# Mutations in a minibinder against a Bacteroidota four helix bundle protein

The binder covers a largely helical surface of a four helix bundle protein from Bacteroidota, where leucines and aromatic residues lie among charged side chains.

Target sequence: MSYDMTDLNNKPLTFFRFEDLRIYHKALDYIFWVQKISQQFPEDADKSLAQGFCDAARQIPLRIAEGSAREKQQFVQYLKEAKSSIRSCLVYATLVHRHGFITDSEEEDSRNQLMEMTKMLGALITSLQKGAMTSQEQYDEDFYPSKNW

Starting binder, 93 residues: GLTLREILLAFRDLADEYDSAALKEAYISFADFYTQNYGDPDADPSGPYDVEALRDQQDALIAIFIVGDLTDEQREAMREAIEAFRRFIERVQ

The two are predicted to dock like this:
Amino acid sequence: MSYDMTDLNNKPLTFFRFEDLRIYHKALDYIFWVQKISQQFPEDADKSLAQGFCDAARQIPLRIAEGSAREKQQFVQYLKEAKSSIRSCLVYATLVHRHGFITDSEEEDSRNQLMEMTKMLGALITSLQKGAMTSQEQYDEDFYPSKNW
Amino acid sequence: GLTLREILLAFRDLADEYDSAALKEAYISFADFYTQNYGDPDADPSGPYDVEALRDQQDALIAIFIVGDLTDEQREAMREAIEAFRRFIERVQ
């Protein structure tokens, strides 16, 4: 099957459109980061701690993916659930840090990734909550740019 | 490739052409972003660009595209505008 090159510089979007979201890929990167650092936990450490941390991280992109198949209001709720999973990851990172399983630098790295994803999800939720009804009213008001552009 | 202002105008043109809440939402979202980062919608910035802000705006447009109630024609037109913005981001990053 030949690819349609007459799309004139269009790139093909994926069949599963949530894969086009940058936040989805940031969440996947965070999962791999958590899996990597969990391998350095001591062999005699509580296995449920590493498993819980990894499980919480996996929920972030899973909620995004499921939400993308829903209507807008439900998508917003699934994005809020992804933010809840980020808070769970923050708790787990604190726990493994206090156990001495990760360094101060690794805890800060985790925190920065979680903060970035929280900001991205917050912006996305805000954009979706501005909604079609508000869009019509704002479109008809002073928000319209100059006629010369 | 298109300038950032030309991409904003592309979204405006789609919102003007089609009776679609999603396309109007996309234009308003991009115009808000543009004003917040460059002040005047008539400005034609040449840089430097806040690449992370550009990428955040890209996700906002994609989210509107995902959940928007769009006809096939409107969806293809919006896809082309989003892709033009993505190419712009690639050029300036």
């Amino acid at each position: 099957m030949s690819y349609d090159m007459t799309d004139l510089n269009n790139k093909p979007l994926t069949f599963f459109r949530f894969e086009d979201l940058r936040i989805y890929h940031k969440a996947l990167d965070y999962i791999f980061w958590v899996q990597k650092i969990s391998q350095q936990f001591p062999e005699d450490a509580d296995k449920s701690l590493a498993q819980g941390f990894c499980d919480a991280a996996r929920q972030i992109p899973l909620r995004i993916a499921e939400g993308s198949a829903r209507e807008k209001q439900q998508f917003v709720q699934y994005l809020k659930e992804a933010k809840s999973s980020i808070r769970s990851c923050l708790v787990y990172a604190t726990l493994v840090h206090r156990h001495g399983f990760i360094t101060d630098s690794e805890e800060e790295d985790s925190r920065n990734q979680l903060m970035e994803m929280t900001k991205m999800l917050g912006a996305l939720i805000t954009s979706l909550q501005k909604g079609a009804m508000t869009s019509q009213e704002q479109y008809d008001e002073d928000f319209y740019p100059s006629k010369n552009w | 490739g298109l300038t950032l202002r030309e991409i904003l105008l592309a979204f405006r043109d789609l919102a003007d052409e089609y009776d679609s809440a999603a396309l109007k939402e996309a234009y308003i979202s991009f115009a808000d972003f543009y004003t917040q980062n460059y002040g005047d919608p008539d400005a034609d910035p040449s840089g430097p660009y806040d690449v992370e802000a550009l990428r955040d705006q890209q996700d906002a447009l994609i989210a509107i595209f995902i959940v928007g109630d769009l006809t096939d024609e409107q969806r293809e037109a919006m896809r082309e505008a989003i892709e033009a913005f993505r190419r712009f981001i690639e050029r300036v990053q």

Binder helix 3 lies across target L21, R22, L124 and L128, helices 1 and 2 meet the region around target Y139, and helix 4 approaches target L13. Each mutant is compared with the template, the best design up to that point. All structures and outcomes here come from computer prediction, and none is an experimental measurement.

## L9R, R12Y, Y27F and I66M

Together, L9R, R12Y, Y27F and I66M are predicted to be harmful. In the template, binder L9, R12 and Y27 rest against target W149, Y144 and Y139, respectively, and binder I66 sits among target R17, L21 and S68. The mutant cannot be placed reliably on the target, so its contacts are unknown and no single mutation can be blamed.

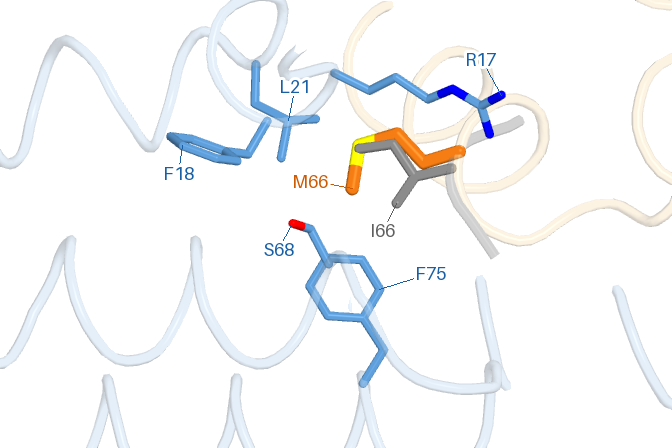
I66M near target R17, F18, L21, S68 and F75, with the old side chain gray, the new one orange and target residues blue. Here and below, any dashes link polar atoms that lie close in one sampled model; the text counts only contacts that most of the models share.

## R79E

With R79E, computed binding goes up. Both side chains at this helix 4 position lie against target L13, and binder I28 gains a contact with target T134. Target K11 and R17 are nearby, so a negative charge plausibly suits the site better than a positive one. R79E enters the template.

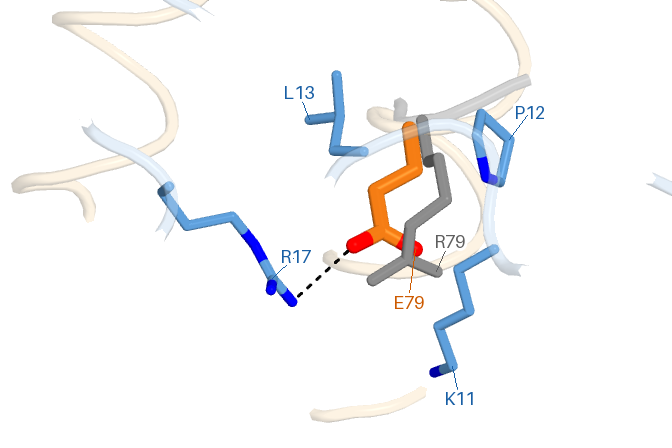
R79E with target K11, P12, L13 and R17.

## R55E

R55E leaves predicted affinity about the same. In helix 3, the glutamate keeps the arginine's contact with target R22 and adds a salt bridge to it. However, binder E52 loses its own bridge to R22, and this exchange of partners may explain the absence of a gain. The template keeps R55.

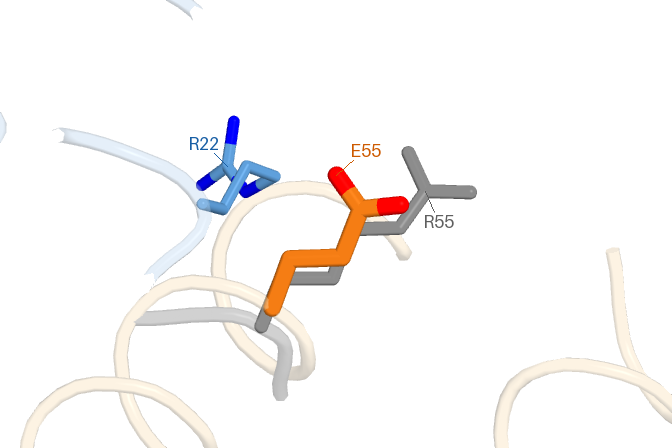
R55E beside target R22.

## K24R

K24R is predicted to be harmless but no improvement. Either basic side chain in helix 2 hydrogen bonds to target Q136 and lies along target Y139, so the two seem interchangeable. The contact between binder I28 and target T134 disappears. The template is unchanged.

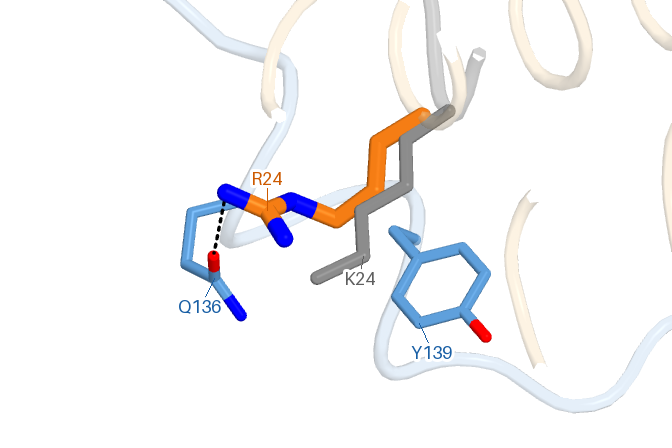
K24R with target Q136 and Y139.

## A60V

The A60V mutant is more likely to bind, by the model. Alanine in helix 3 only grazes target L124 and S127, whereas valine sits firmly against both. Its extra methyl groups probably fill space over this partly hydrophobic patch, although binder A63 loosens from L124. A60V joins R79E in the template.

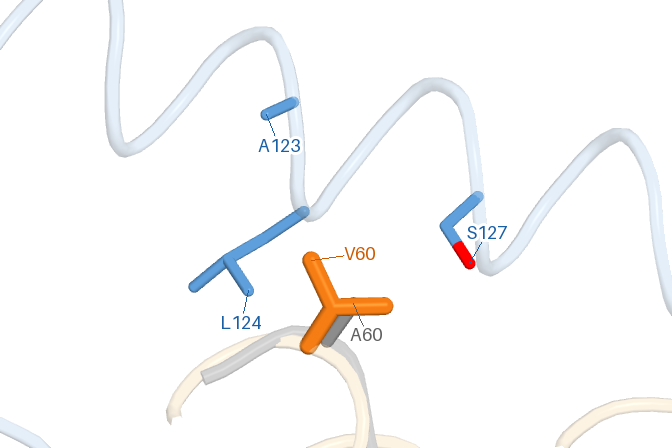
A60V facing target A123, L124 and S127.

## A21Y, D40S, A63Y and E76P

Predicted affinity decreases sharply with A21Y, D40S, A63Y and E76P. In the template, binder A21 skims target S135, binder A63 lightly meets target L21, F75, L124 and L128, and binder D40 and E76 have no lasting partners. The model finds no dependable arrangement for the mutant complex. Tyrosine may crowd the site around position 63, and proline may disturb helix 4, but these effects cannot be separated. The set is dropped.

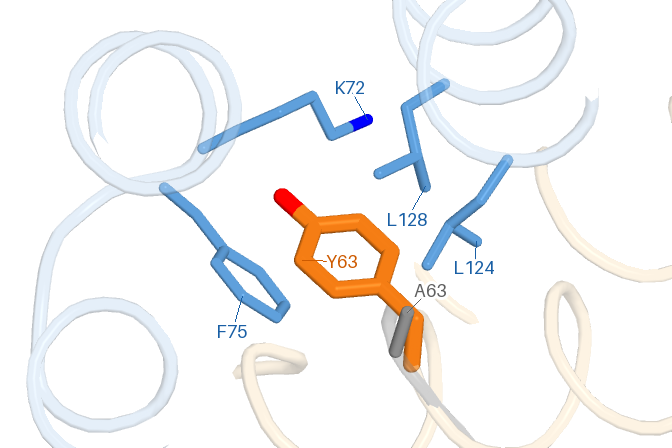
A63Y among target K72, F75, L124 and L128.

## R12W, E52W, I62K and I64M

R12W, E52W, I62K and I64M make computed binding go down steeply. Binder W52 still touches target R22 but cannot form the glutamate's salt bridge. Binder K62 hydrogen bonds to the backbone of target D20 while giving up the isoleucine's contact with target L21. Binder position 12 shifts from target P145 to Y144 and K147, binder M64 settles against target S127, and binder D16 loses its hydrogen bond to target Y139. The new contacts apparently do not repay the losses, and none of these mutations is kept.

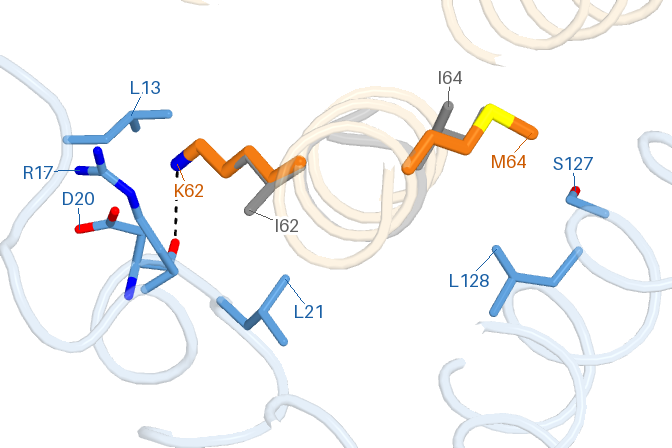
I62K and I64M with target residues including D20, L21, S127 and L128.

## Q58E

Computed binding is essentially unchanged by Q58E. Neither side chain at this helix 3 position holds a contact with the target. Elsewhere, binder Y27 leaves target F143 and binder E79 loses a salt bridge with target R17, at no evident cost. Q58 stays.

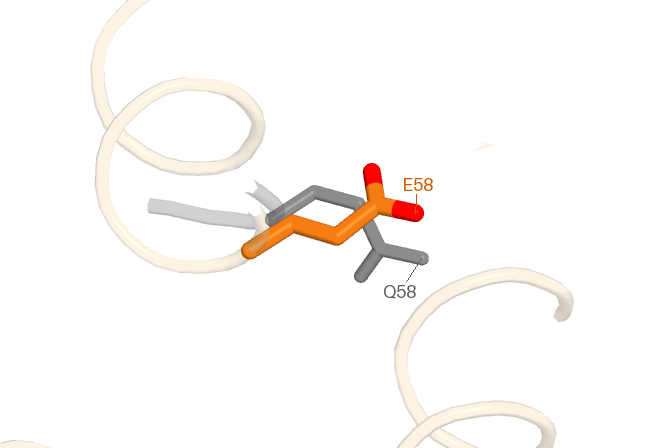
Q58E, with no target residue close enough to be drawn.

## L8E, D59S, I82Q and E83D

The combination of L8E, D59S, I82Q and E83D is predicted to be very harmful. Binder D59 lies against target L21 and R22 and hydrogen bonds to the backbone of R22 and I23, whereas the shorter, uncharged serine makes only faint contact. Binder position 8 loses target W149, position 82 loosens from target L13, and position 83 loses a marginal contact with target P12. The missing backbone bonds are a plausible cause, though not an isolated one. The template is retained.

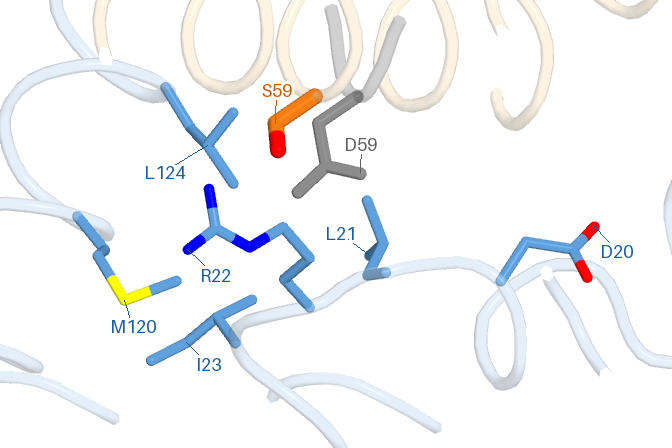
D59S near target D20, L21, R22, I23, M120 and L124.

## I82R

By the model, the I82R mutant is about as likely to bind as the template. Isoleucine in helix 4 rests on target L13, which arginine only brushes, and the bridge from binder E79 to target R17 is lost. Close hydrophobic contact at position 82 therefore seems dispensable. I82R is not adopted.

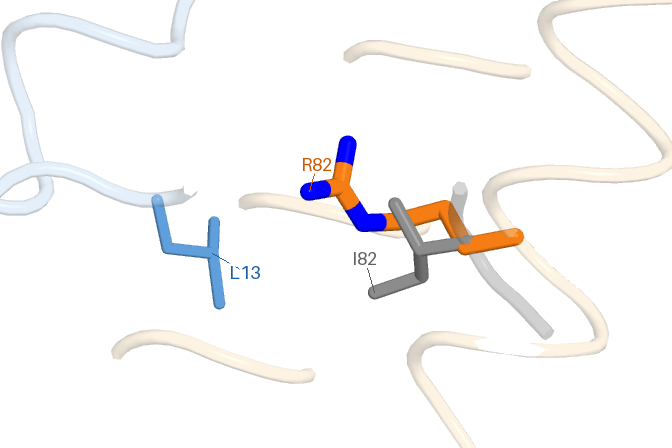
I82R beside target L13.

## A21S, V60I, A63L and E83S

With A21S, V60I, A63L and E83S, predicted affinity decreases. Binder L63 contacts target F75, L124 and L128 more fully than alanine does, but binder I60 keeps only target S127 and loses L124. Binder D59 gains a salt bridge with target R22 while losing target L21 and the hydrogen bond to the I23 backbone. Binder S21 still skims target S135, and S83 has no steady partner. The two larger side chains may displace helix 3. The set is discarded.

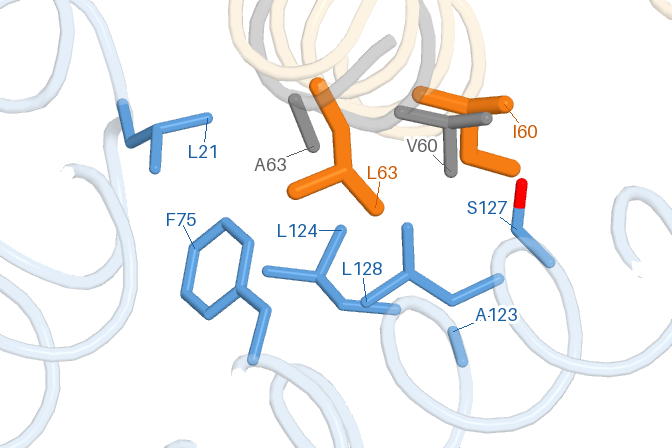
A63L and V60I with target L21, F75, A123, L124, S127 and L128.

## D16E

D16E is predicted to be neutral. The longer acid in helix 1 gives up the hydrogen bond to target Y139 and only grazes target Y144, while binder P41 leaves target W149. That hydrogen bond thus appears nonessential. The template keeps D16.

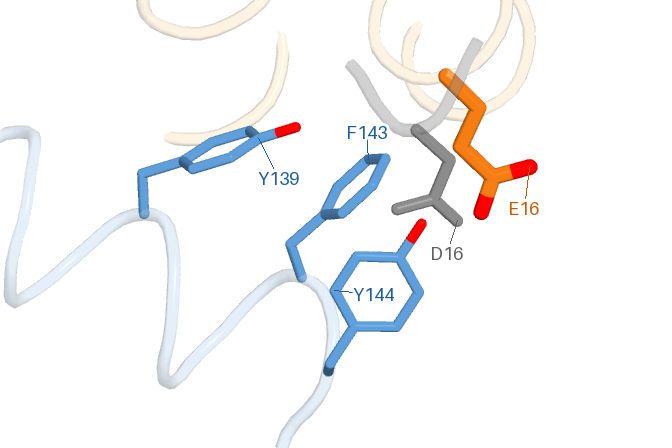
D16E near target Y139, F143 and Y144.

## R86M

Predicted affinity holds level with R86M. Arginine in helix 4 has no stable partner, whereas methionine lies against target N9 and L13, and binder E83 gains a hydrogen bond to the L13 backbone. Binder Y27 and P41 lose target F143 and W149, respectively, which may offset these gains. R86M is not carried forward.

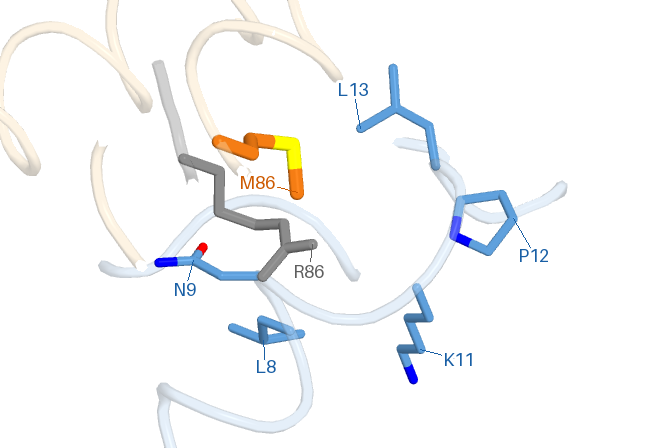
R86M with target L8, N9, K11, P12 and L13.

## D40G

D40G makes no appreciable difference to computed binding. This binder loop position has no lasting target contact with either residue, consistent with a minor role. The template stays as it is.

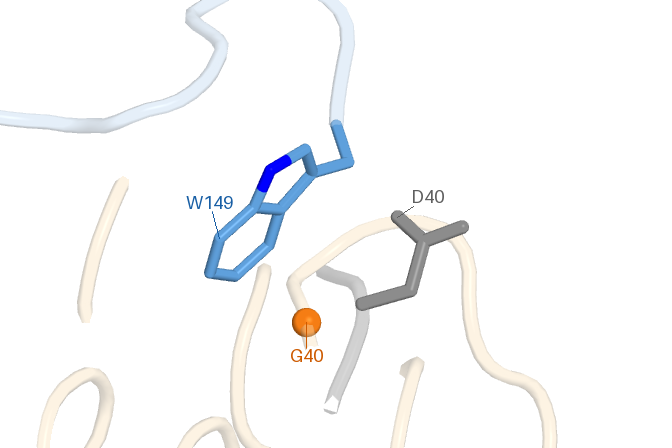
D40G near target W149.

## A31R, R55E, D56I and R75E

As a group, A31R, R55E, D56I and R75E are predicted to be helpful. Binder position 31 trades a contact with target W149 for a salt bridge with target D142. Binder E55 bridges to target R22 in place of binder E52 and D56, and binder I56 lies against target K119. R75E removes a positive charge close to target R17, though the glutamate hardly reaches that residue. Binder V60 also gains target A123, and binder E79 gains target P12.

Better charge matching is a reasonable explanation, but R55E alone is neutral and the other three are not tested singly. All four enter the template.

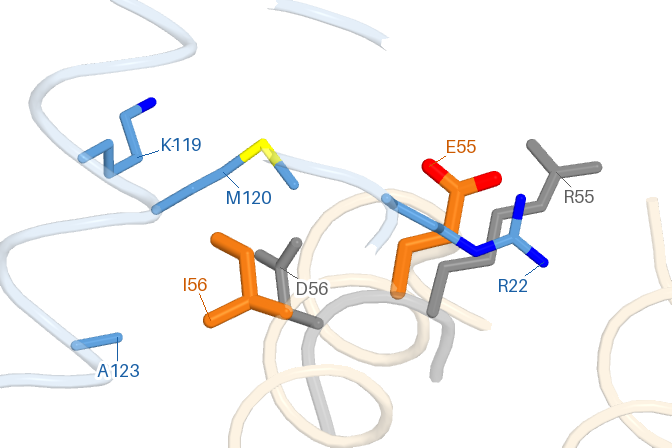
D56I and R55E with target R22, K119, M120 and A123.

## K24R

On the updated template, K24R leaves computed binding about level. Here arginine loses the lysine's hydrogen bond to target Q136 and only brushes target S135 and Y139, while binder E25 also loses S135. The contacts do not explain why these losses cost so little. K24 is retained.

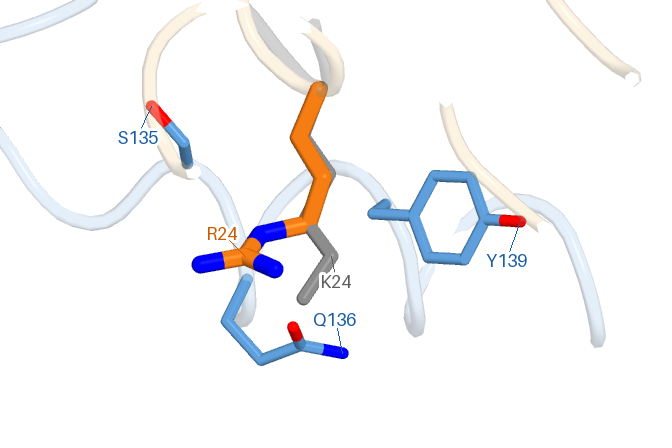
K24R with target S135, Q136 and Y139.

## The final design

The best design carries A31R, R55E, D56I, A60V, R75E and R79E. By the model, it is far more likely to bind than the starting design, and its interface is predicted with confidence.

Final binder: GLTLREILLAFRDLADEYDSAALKEAYISFRDFYTQNYGDPDADPSGPYDVEALEIQQDVLIAIFIVGDLTDEQEEAMEEAIEAFRRFIERVQ

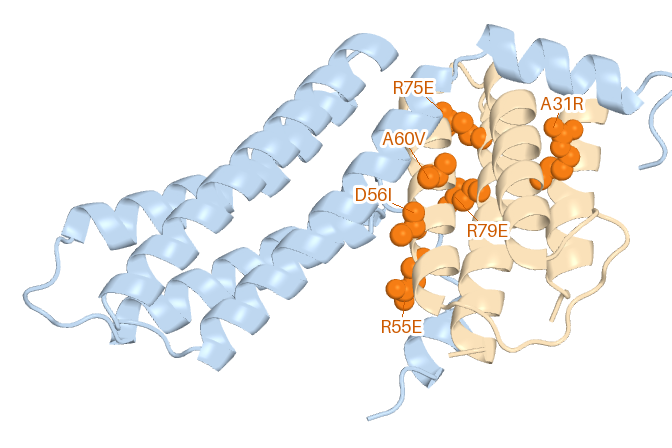
The whole final complex, with the target pale blue, the binder pale orange and side chains that differ from the start as orange spheres.

## What the target wants from a binder

The predictions favor a helix 3 with modestly sized hydrophobic side chains. Binder V60 covers target A123, L124 and S127, and binder I62, A63, F65, I66 and V67 extend this surface over target L13, L21, F75 and L128. Beside them, an aspartate at binder position 59 holds the backbone of target R22 and I23. On helix 2, binder Y27 and I28 supply aromatic and aliphatic contact with target Y139.

Around these contacts, the modelled interface pairs opposite charges. Binder acids at 25, 32, 52 and 55 meet target K72, K130, K119 and R22, respectively, and binder R31 meets target D142. Near target R17, glutamate is favored over arginine at binder position 79, and perhaps at 75. Only V60 and E79 show a predicted benefit as single mutations, and the substitutions tried singly at binder positions 16, 24, 40, 58, 82 and 86 matter little.

The predictions argue against bulky residues at binder position 63, lysine at 62 and serine at 59, although each appears only alongside other mutations. Added contacts are not enough in themselves, and the safer choices are those that preserve the fit of helix 3 and its hydrogen bonds to the target backbone.